Researcher: Which surface of the target does the binder cover?

Modeller: A largely hydrophobic patch, made of a strand and neighbouring helices, on an alpha/beta hydrolase family protein from Exiguobacterium. The structures and outcomes we discuss are computed predictions, plausible but never checked by measurement.

Researcher: The target sequence is: MMAIGVSMGGFIAHGIMARQPIKALVAINGGGAYLEAERQFRVRDGRPAIKQEDVPWKLDPISVMDERPRLLLHGDADDIIPLSIQQFYHGTAVQAGMAQTTVLDVFPGVNHTVTDAMVKQLIAWLKHVKLQGATDGLHTFSSQ

The starting 67-residue minibinder is: NNKGPIQTLYTEFGGKKVEIRSSKLEGEDFRLVLYRIKEIVENVDLELIEEVVIFDSEGNEYVFKLI

Predicted structure:
């Protein structure tokens, strides 16, 4: 099983990856850093910072890193779900030693939408993962 | 869940039979998801993956597999 999610669905897909042994994740214009996302949304909306006791999740996906393949696709002009949320997740993955299997591809000038270029990149990435035969220790590639 | 009953759609892309299960098999969000399923099925060997779960922008779940 693998999960693919867009926007809110991207947050859900990240959550599934953190809680279940699915083989791969694709998140488009979403995020796997629930606390960081909530912090940014509250700042944008002029709301006070969330208190720890008020978080509605039991597990923040950013706290669960492993070698299972993750593809993060995001437009840099997205004003609904900021790119920085997936950049924060990716940066944490890199610091945890997962740079080879967690890939972030950024699409210049793309807003909160799924473009044909994103779908083409998803297809190319899936072919690469499949050709290497296993989800553990896979080579990843990035398209810049 | 308040999403209603799960429905099943059987269809075919590129000569491959596909089962799609969801509580939402209508509207623009579904048409976009269906396009993505078509592109994946026509271009990717899914033999080792078994099932693909897609979550749309509203969090609706779509489970698809080759049959």
């Amino acid at each position: 099983m693998m999960a693919i999610g867009v926007s809110m669905g991207g947050f859900i897909a990240h959550g599934i990856m953190a809680r279940q042994p699915i083989k791969a994740l694709v998140a488009i214009n979403g995020g796997g850093a629930y606390l960081e996302a909530e912090r940014q949304f509250r700042v944008r909306d002029g709301r006070p910072a969330i208190k720890q006791e008020d978080v509605p999740w039991k597990l923040d996906p950013i706290s669960v890193m492993d070698e299972r393949p993750r593809l993060l696709l995001h437009g840099d002009a997205d004003d609904i779900i900021p790119l920085s949320i997936q950049q924060f997740y990716h940066g944490t993955a890199v610091q945890a030693g997962m740079a080879q299997t967690t890939v972030l591809d950024v699409f210049p000038g793309v807003n909160h939408t799924v473009t044909d270029a994103m779908v083409k990149q998803l297809i190319a990435w899936l072919k690469h993962v499949k050709l290497q035969g296993a989800t553990d220790g896979l080579h990843t590639f990035s398209s810049q | 869940n308040n999403k209603g009953p799960i429905q099943t759609l059987y269809t075919e892309f590129g000569g491959k039979k596909v089962e799609i299960r969801s509580s939402k098999l209508e509207g623009e969000d579904f048409r976009l998801v269906l396009y993505r399923i078509k592109e994946i099925v026509e271009n990717v060997d899914l033999e080792l993956i078994e099932e693909v779960v897609i979550f749309d922008s509203e969090g609706n779940e779509y489970v698809f597999k080759l049959i």

How do they meet?

Modeller: The binder's third strand pairs with target Met2 to Val6, while its first helix lies against target Val114, Val119, Ile123 and Leu126.

Researcher: Do p.Asp45Tyr and p.Phe55Ser together strengthen binding?

Modeller: No, predicted binding weakens greatly, and no reliable complex emerges. Binder Asp45 has no lasting contact, but Phe55 rests against target Gly9, Ile12, Ala13 and Ile16. Small, polar serine probably cannot cover that patch, though the swaps aren't separated.

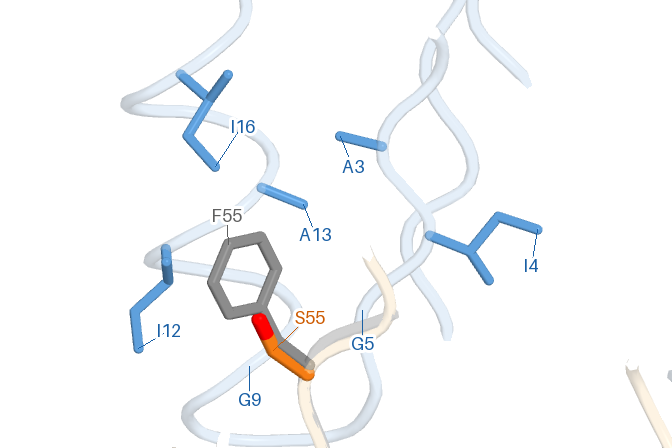
Binder p.Phe55Ser by target Gly9, Ile12, Ala13 and Ile16, with the old side chain gray, the new orange and the target blue. In every panel, a dashed line is a polar contact in that particular model; only those that persist from model to model count as bonds in the text.

Researcher: Tell me whether a variant with p.Asn1Met, p.Glu39Lys, p.Val52Ile and p.Lys65Arg gains or loses affinity.

Modeller: It gains predicted affinity and becomes the reference, the best design so far, on which further swaps build. Binder Ile52 meets target Met2 and Ile4 as valine does, with extra hydrophobic bulk. Lys39 only grazes target Val119 and Ile123, whereas glutamate leans on Val119. Binder positions 1 and 65 make no lasting contact, and no single swap can take the credit.

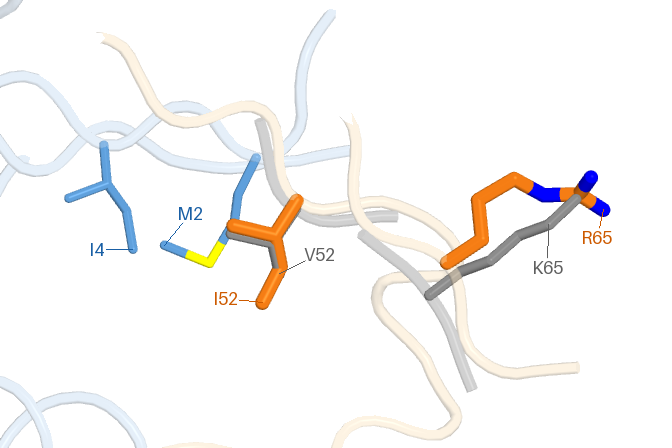
Binder p.Val52Ile and p.Lys65Arg, with target Met2 and Ile4.

Researcher: What would you anticipate from p.Ile49Val with p.Glu58Arg?

Modeller: Essentially no predicted change, so the reference stays. Valine gives up binder Ile49's backbone hydrogen bond with target Met1 and its contacts with Met2 and Leu131, while binder Ile40 gains target Leu122. Either residue at 58 just brushes target Met8.

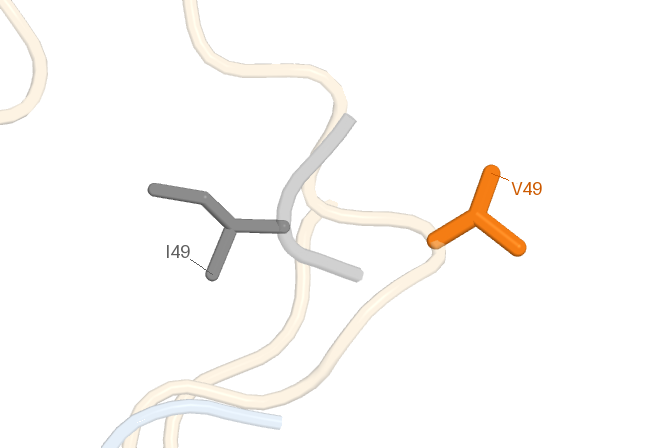
Binder p.Ile49Val, with the old binder laid onto the new pose and no target residue close enough to draw.

Researcher: Does p.Leu48Met damage the interface?

Modeller: No, binding is predicted to hold, and the reference stands. Binder Leu48 skims target Gln132, whereas Met48 has a backbone hydrogen bond to target Lys23, which brings no evident benefit.

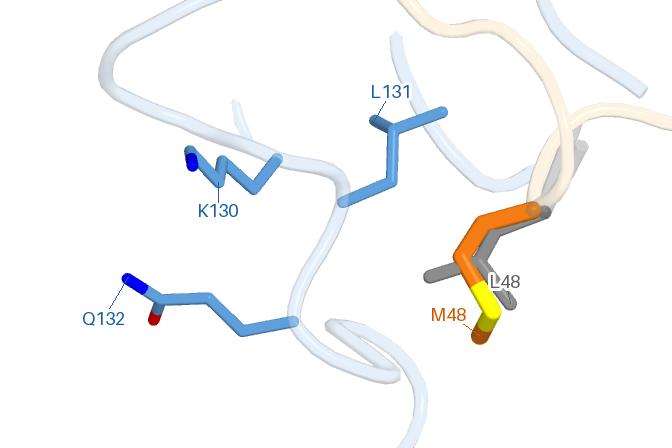
Binder p.Leu48Met beside target Lys130, Leu131 and Gln132.

Researcher: Do p.Ile52Val and p.Ser57Tyr make the binder stick better?

Modeller: No, modelled binding stays roughly level, and neither is kept. Binder Tyr57 reaches well beyond serine, lying against target Val6, Ser7, His112 and Val114 and hydrogen-bonding to the backbones of Met8 and Val114. Binder Arg36 gains a salt bridge with target Asp116. However, Val52 loses target Met2 and binder Val44 loses target Ile123, so gains and losses may cancel.

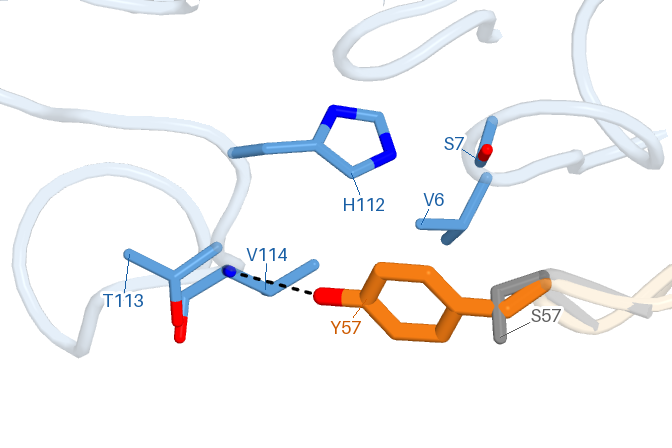
Binder p.Ser57Tyr with target Val6, Ser7, His112 and Val114.

Researcher: In which direction do p.Leu48Ser, p.Glu51Ala, p.Ile52Leu and p.Asp56Gln push binding?

Modeller: Steeply downward in the prediction, with no trustworthy placement of the binder. In the reference, binder Glu51, Ile52 and Asp56 line the pairing strand, meeting target Met1, Met2, Ile4 and Gly9, while Leu48 is peripheral. Changing so much of that strand may upset the pairing.

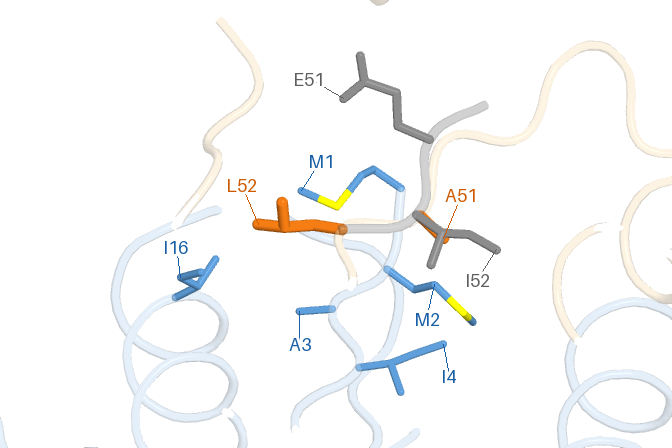
Binder p.Ile52Leu and p.Glu51Ala near target Met1, Met2 and Ile4.

Researcher: Do p.Ile52Tyr and p.Phe55His give stronger binding than the reference?

Modeller: No, predicted binding is far weaker, and the arrangement becomes uncertain. Tyrosine may be too bulky for binder Ile52's place against target Met2 and Ile4, and histidine too polar for Phe55's patch. Either could be responsible.

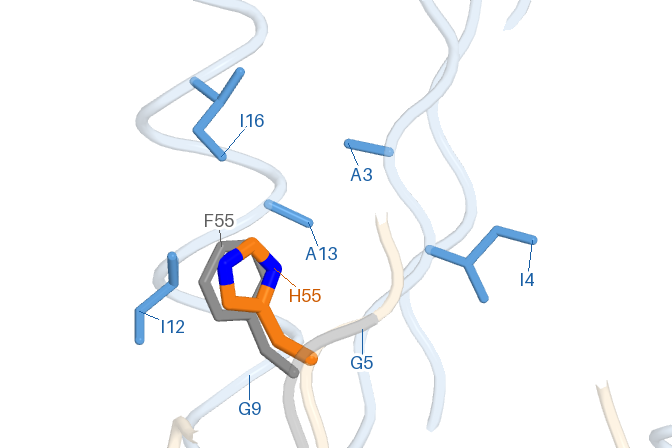
Binder p.Phe55His facing target Gly9, Ile12, Ala13 and Ile16.

Researcher: Does affinity rise or fall with p.Arg36Phe, p.Lys39Phe, p.Val53Ser and p.Phe55Met?

Modeller: Predicted affinity falls sharply. The new binder phenylalanines add contact, Phe36 with target Val6 and Ile28, and Phe39 more firmly with Val119 and Ile123. The strand's backbone bonds survive, but Ser53 loses target Met1 and Met55 loses target Ile12. Perhaps side-chain fit along the strand outweighs added helix contact.

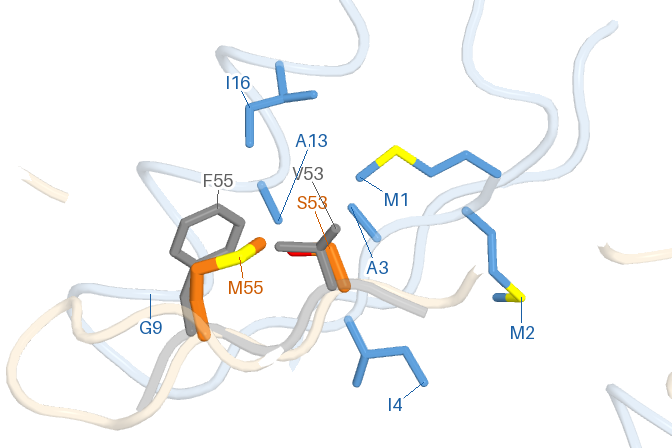
Binder p.Phe55Met and p.Val53Ser with target Met1, Ile4, Ala13 and Ile16.

Researcher: What would you expect from p.Lys39Phe, p.Ile40Trp, p.Glu50Asp and p.Phe55Glu?

Modeller: A large predicted decline, with no dependable binding geometry. Binder Glu55 would bring a charge to a nonpolar patch, and Trp40 might crowd target Ile4, Leu122, Ile123 and Leu126, which isoleucine touches lightly. Binder Lys39 has only light contact and Glu50 none that lasts. The causes can't be separated.

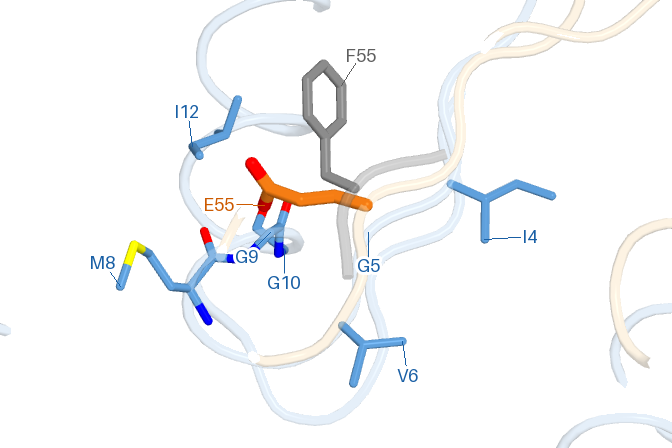
Binder p.Phe55Glu near target Val6, Gly9 and Ile12, with the variant laid onto the earlier design's pose.

Researcher: Does p.Asp56Gln alone harm the interface?

Modeller: Yes, predicted binding suffers. Binder Asp56 forms a backbone hydrogen bond with target Gly9, whereas Gln56 merely grazes Val6 and Gly9. Binder Glu51 also loses its side-chain contact with target Met1. As the missing bond joins backbones, aspartate probably helps by favouring the right local shape.

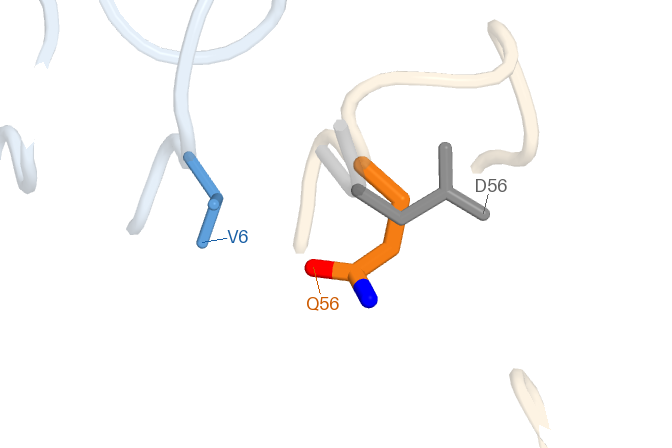
Binder p.Asp56Gln beside target Val6.

Researcher: Does p.Glu58Arg by itself improve binding?

Modeller: No, predicted binding stays about where it is, so it isn't kept. Both binder side chains only skim target Met8, which may explain why reversing the charge matters so little.

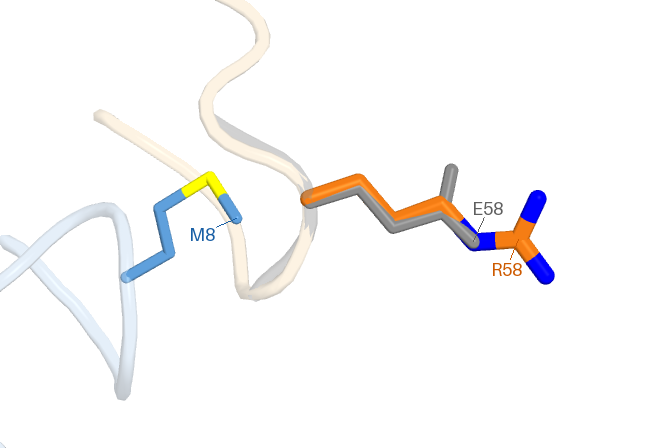
Binder p.Glu58Arg beside target Met8.

Researcher: Which way do p.Glu51Leu and p.Ile52Gln move binding?

Modeller: Far downward, by prediction. Both new residues have only faint contact with target Met2. Binder position 51 loses its backbone bond there and its contact with target Met1, position 52 loses target Ile4, and binder Ile49 leaves target Met2 and Leu131. This end of the strand seems to peel away, possibly because polar glutamine suits the hydrophobic surface poorly.

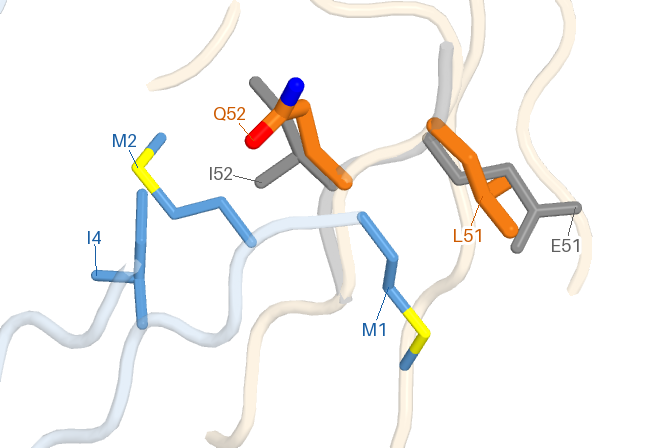
Binder p.Ile52Gln and p.Glu51Leu with target Met1, Met2 and Ile4.

Researcher: Does p.Ile54Leu bring stronger binding?

Modeller: No, computed binding matches the reference, which stays. Binder Leu54 sits more fully against target Ile4, and binder Lys39 and Ile40 settle against target Val119 and Leu122, respectively. Either aliphatic shape seems to serve.

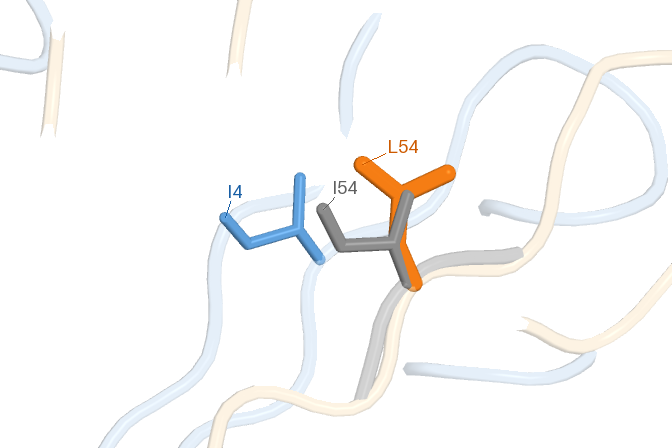
Binder p.Ile54Leu against target Ile4.

Researcher: Does the p.Asp29Asn and p.Leu48Lys variant gain or lose affinity?

Modeller: It gains predicted affinity and becomes the reference. Binder position 29 has no lasting contact either way. Lys48 trades a light touch on target Gln132 for a backbone bond to target Lys23, but Met48 does that without benefit, so contacts don't explain the gain. Both swaps make the binder's net charge more positive, which might contribute.

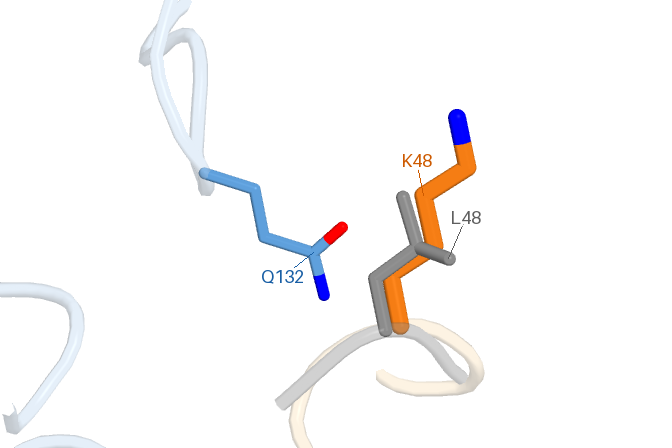
Binder p.Leu48Lys near target Gln132.

Researcher: What do you anticipate for p.Phe55Arg with p.Glu58Asp?

Modeller: A severe predicted decline, leaving no credible docked structure. Binder position 58 hardly reaches target Met8 and tolerates arginine, so suspicion falls on Arg55, a long, charged side chain where phenylalanine covers target Ile12, Ala13 and Ile16.

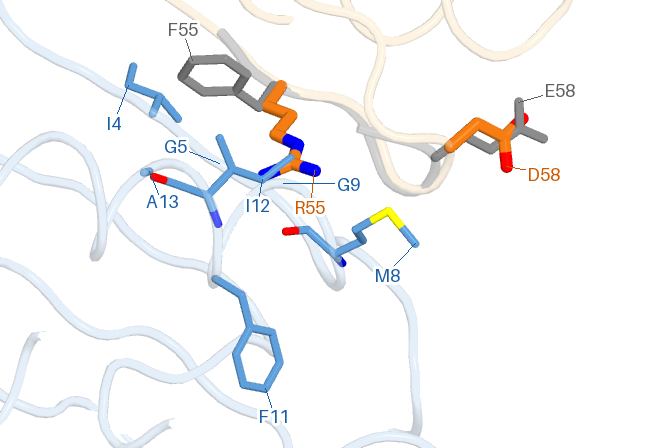
Binder p.Phe55Arg and p.Glu58Asp near target Met8, Gly9 and Ile12, with the variant laid onto the earlier design's pose.

Researcher: Does p.Arg36Ile damage the interface?

Modeller: No, it is predicted to benefit binding, and this becomes the reference. Binder Arg36 leans on target Val114, while Ile36 only brushes Val119 and Leu122. Its neighbours move in: binder Leu32 takes over Val114, and Tyr35 rests on target Val119 and hydrogen-bonds to Asp116. The compact, nonpolar side chain may let the helix seat better.

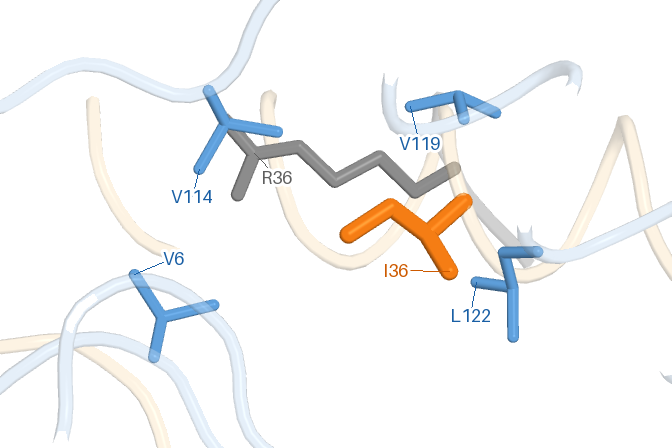
Binder p.Arg36Ile among target Val6, Val114, Val119 and Leu122.

Researcher: Do p.Lys39Tyr and p.Asp56Gln make the binder stick better?

Modeller: No, predicted binding is much worse. Binder Tyr39 keeps lysine's contacts with target Val119 and Ile123, but Gln56 again loses the backbone bond with target Gly9. Target Ala3 also switches partners from binder Val53 to Phe55. Gln56 is unfavourable alone, while tyrosine's share is unclear.

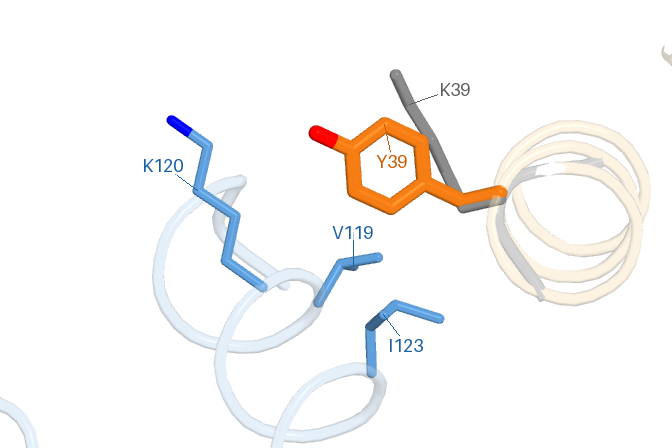
Binder p.Lys39Tyr by target Val119, Lys120 and Ile123.

Researcher: Which design is best overall?

Modeller: The one carrying p.Asn1Met, p.Asp29Asn, p.Arg36Ile, p.Glu39Lys, p.Leu48Lys, p.Val52Ile and p.Lys65Arg. It is predicted to bind far better than the start, with a confidently modelled interface.

Its sequence is: MNKGPIQTLYTEFGGKKVEIRSSKLEGENFRLVLYIIKKIVENVDLEKIEEIVIFDSEGNEYVFRLI

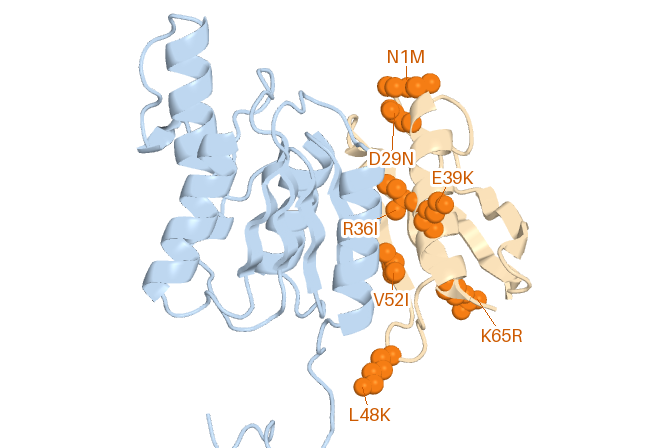
The final complex, with the target pale blue, the binder pale orange and side chains that differ from the start as orange spheres.

Researcher: What does this target want from a binder?

Modeller: The predictions favour an intact strand at binder positions 51 to 56, with branched hydrophobic residues at 52 to 54 against target Met1 to Ile4, and Asp56 keeping its backbone bond to target Gly9. They favour Phe55 over target Gly9, Ile12, Ala13 and Ile16: every variant replacing it fares far worse, although each carries other swaps.

On the helix, they favour compact Ile36, with Leu32 and Tyr35 covering target Val114, Asp116 and Val119. Binder Lys39, Ile40, Asn43 and Val44 complete the cover of target Ile123 and Leu126, while position 58 seems permissive.

They argue against glutamine at 56 and, less directly, against polar or charged residues at 52 and 55. Extra contacts alone are no assurance of better predicted binding, especially when the strand loses its fit.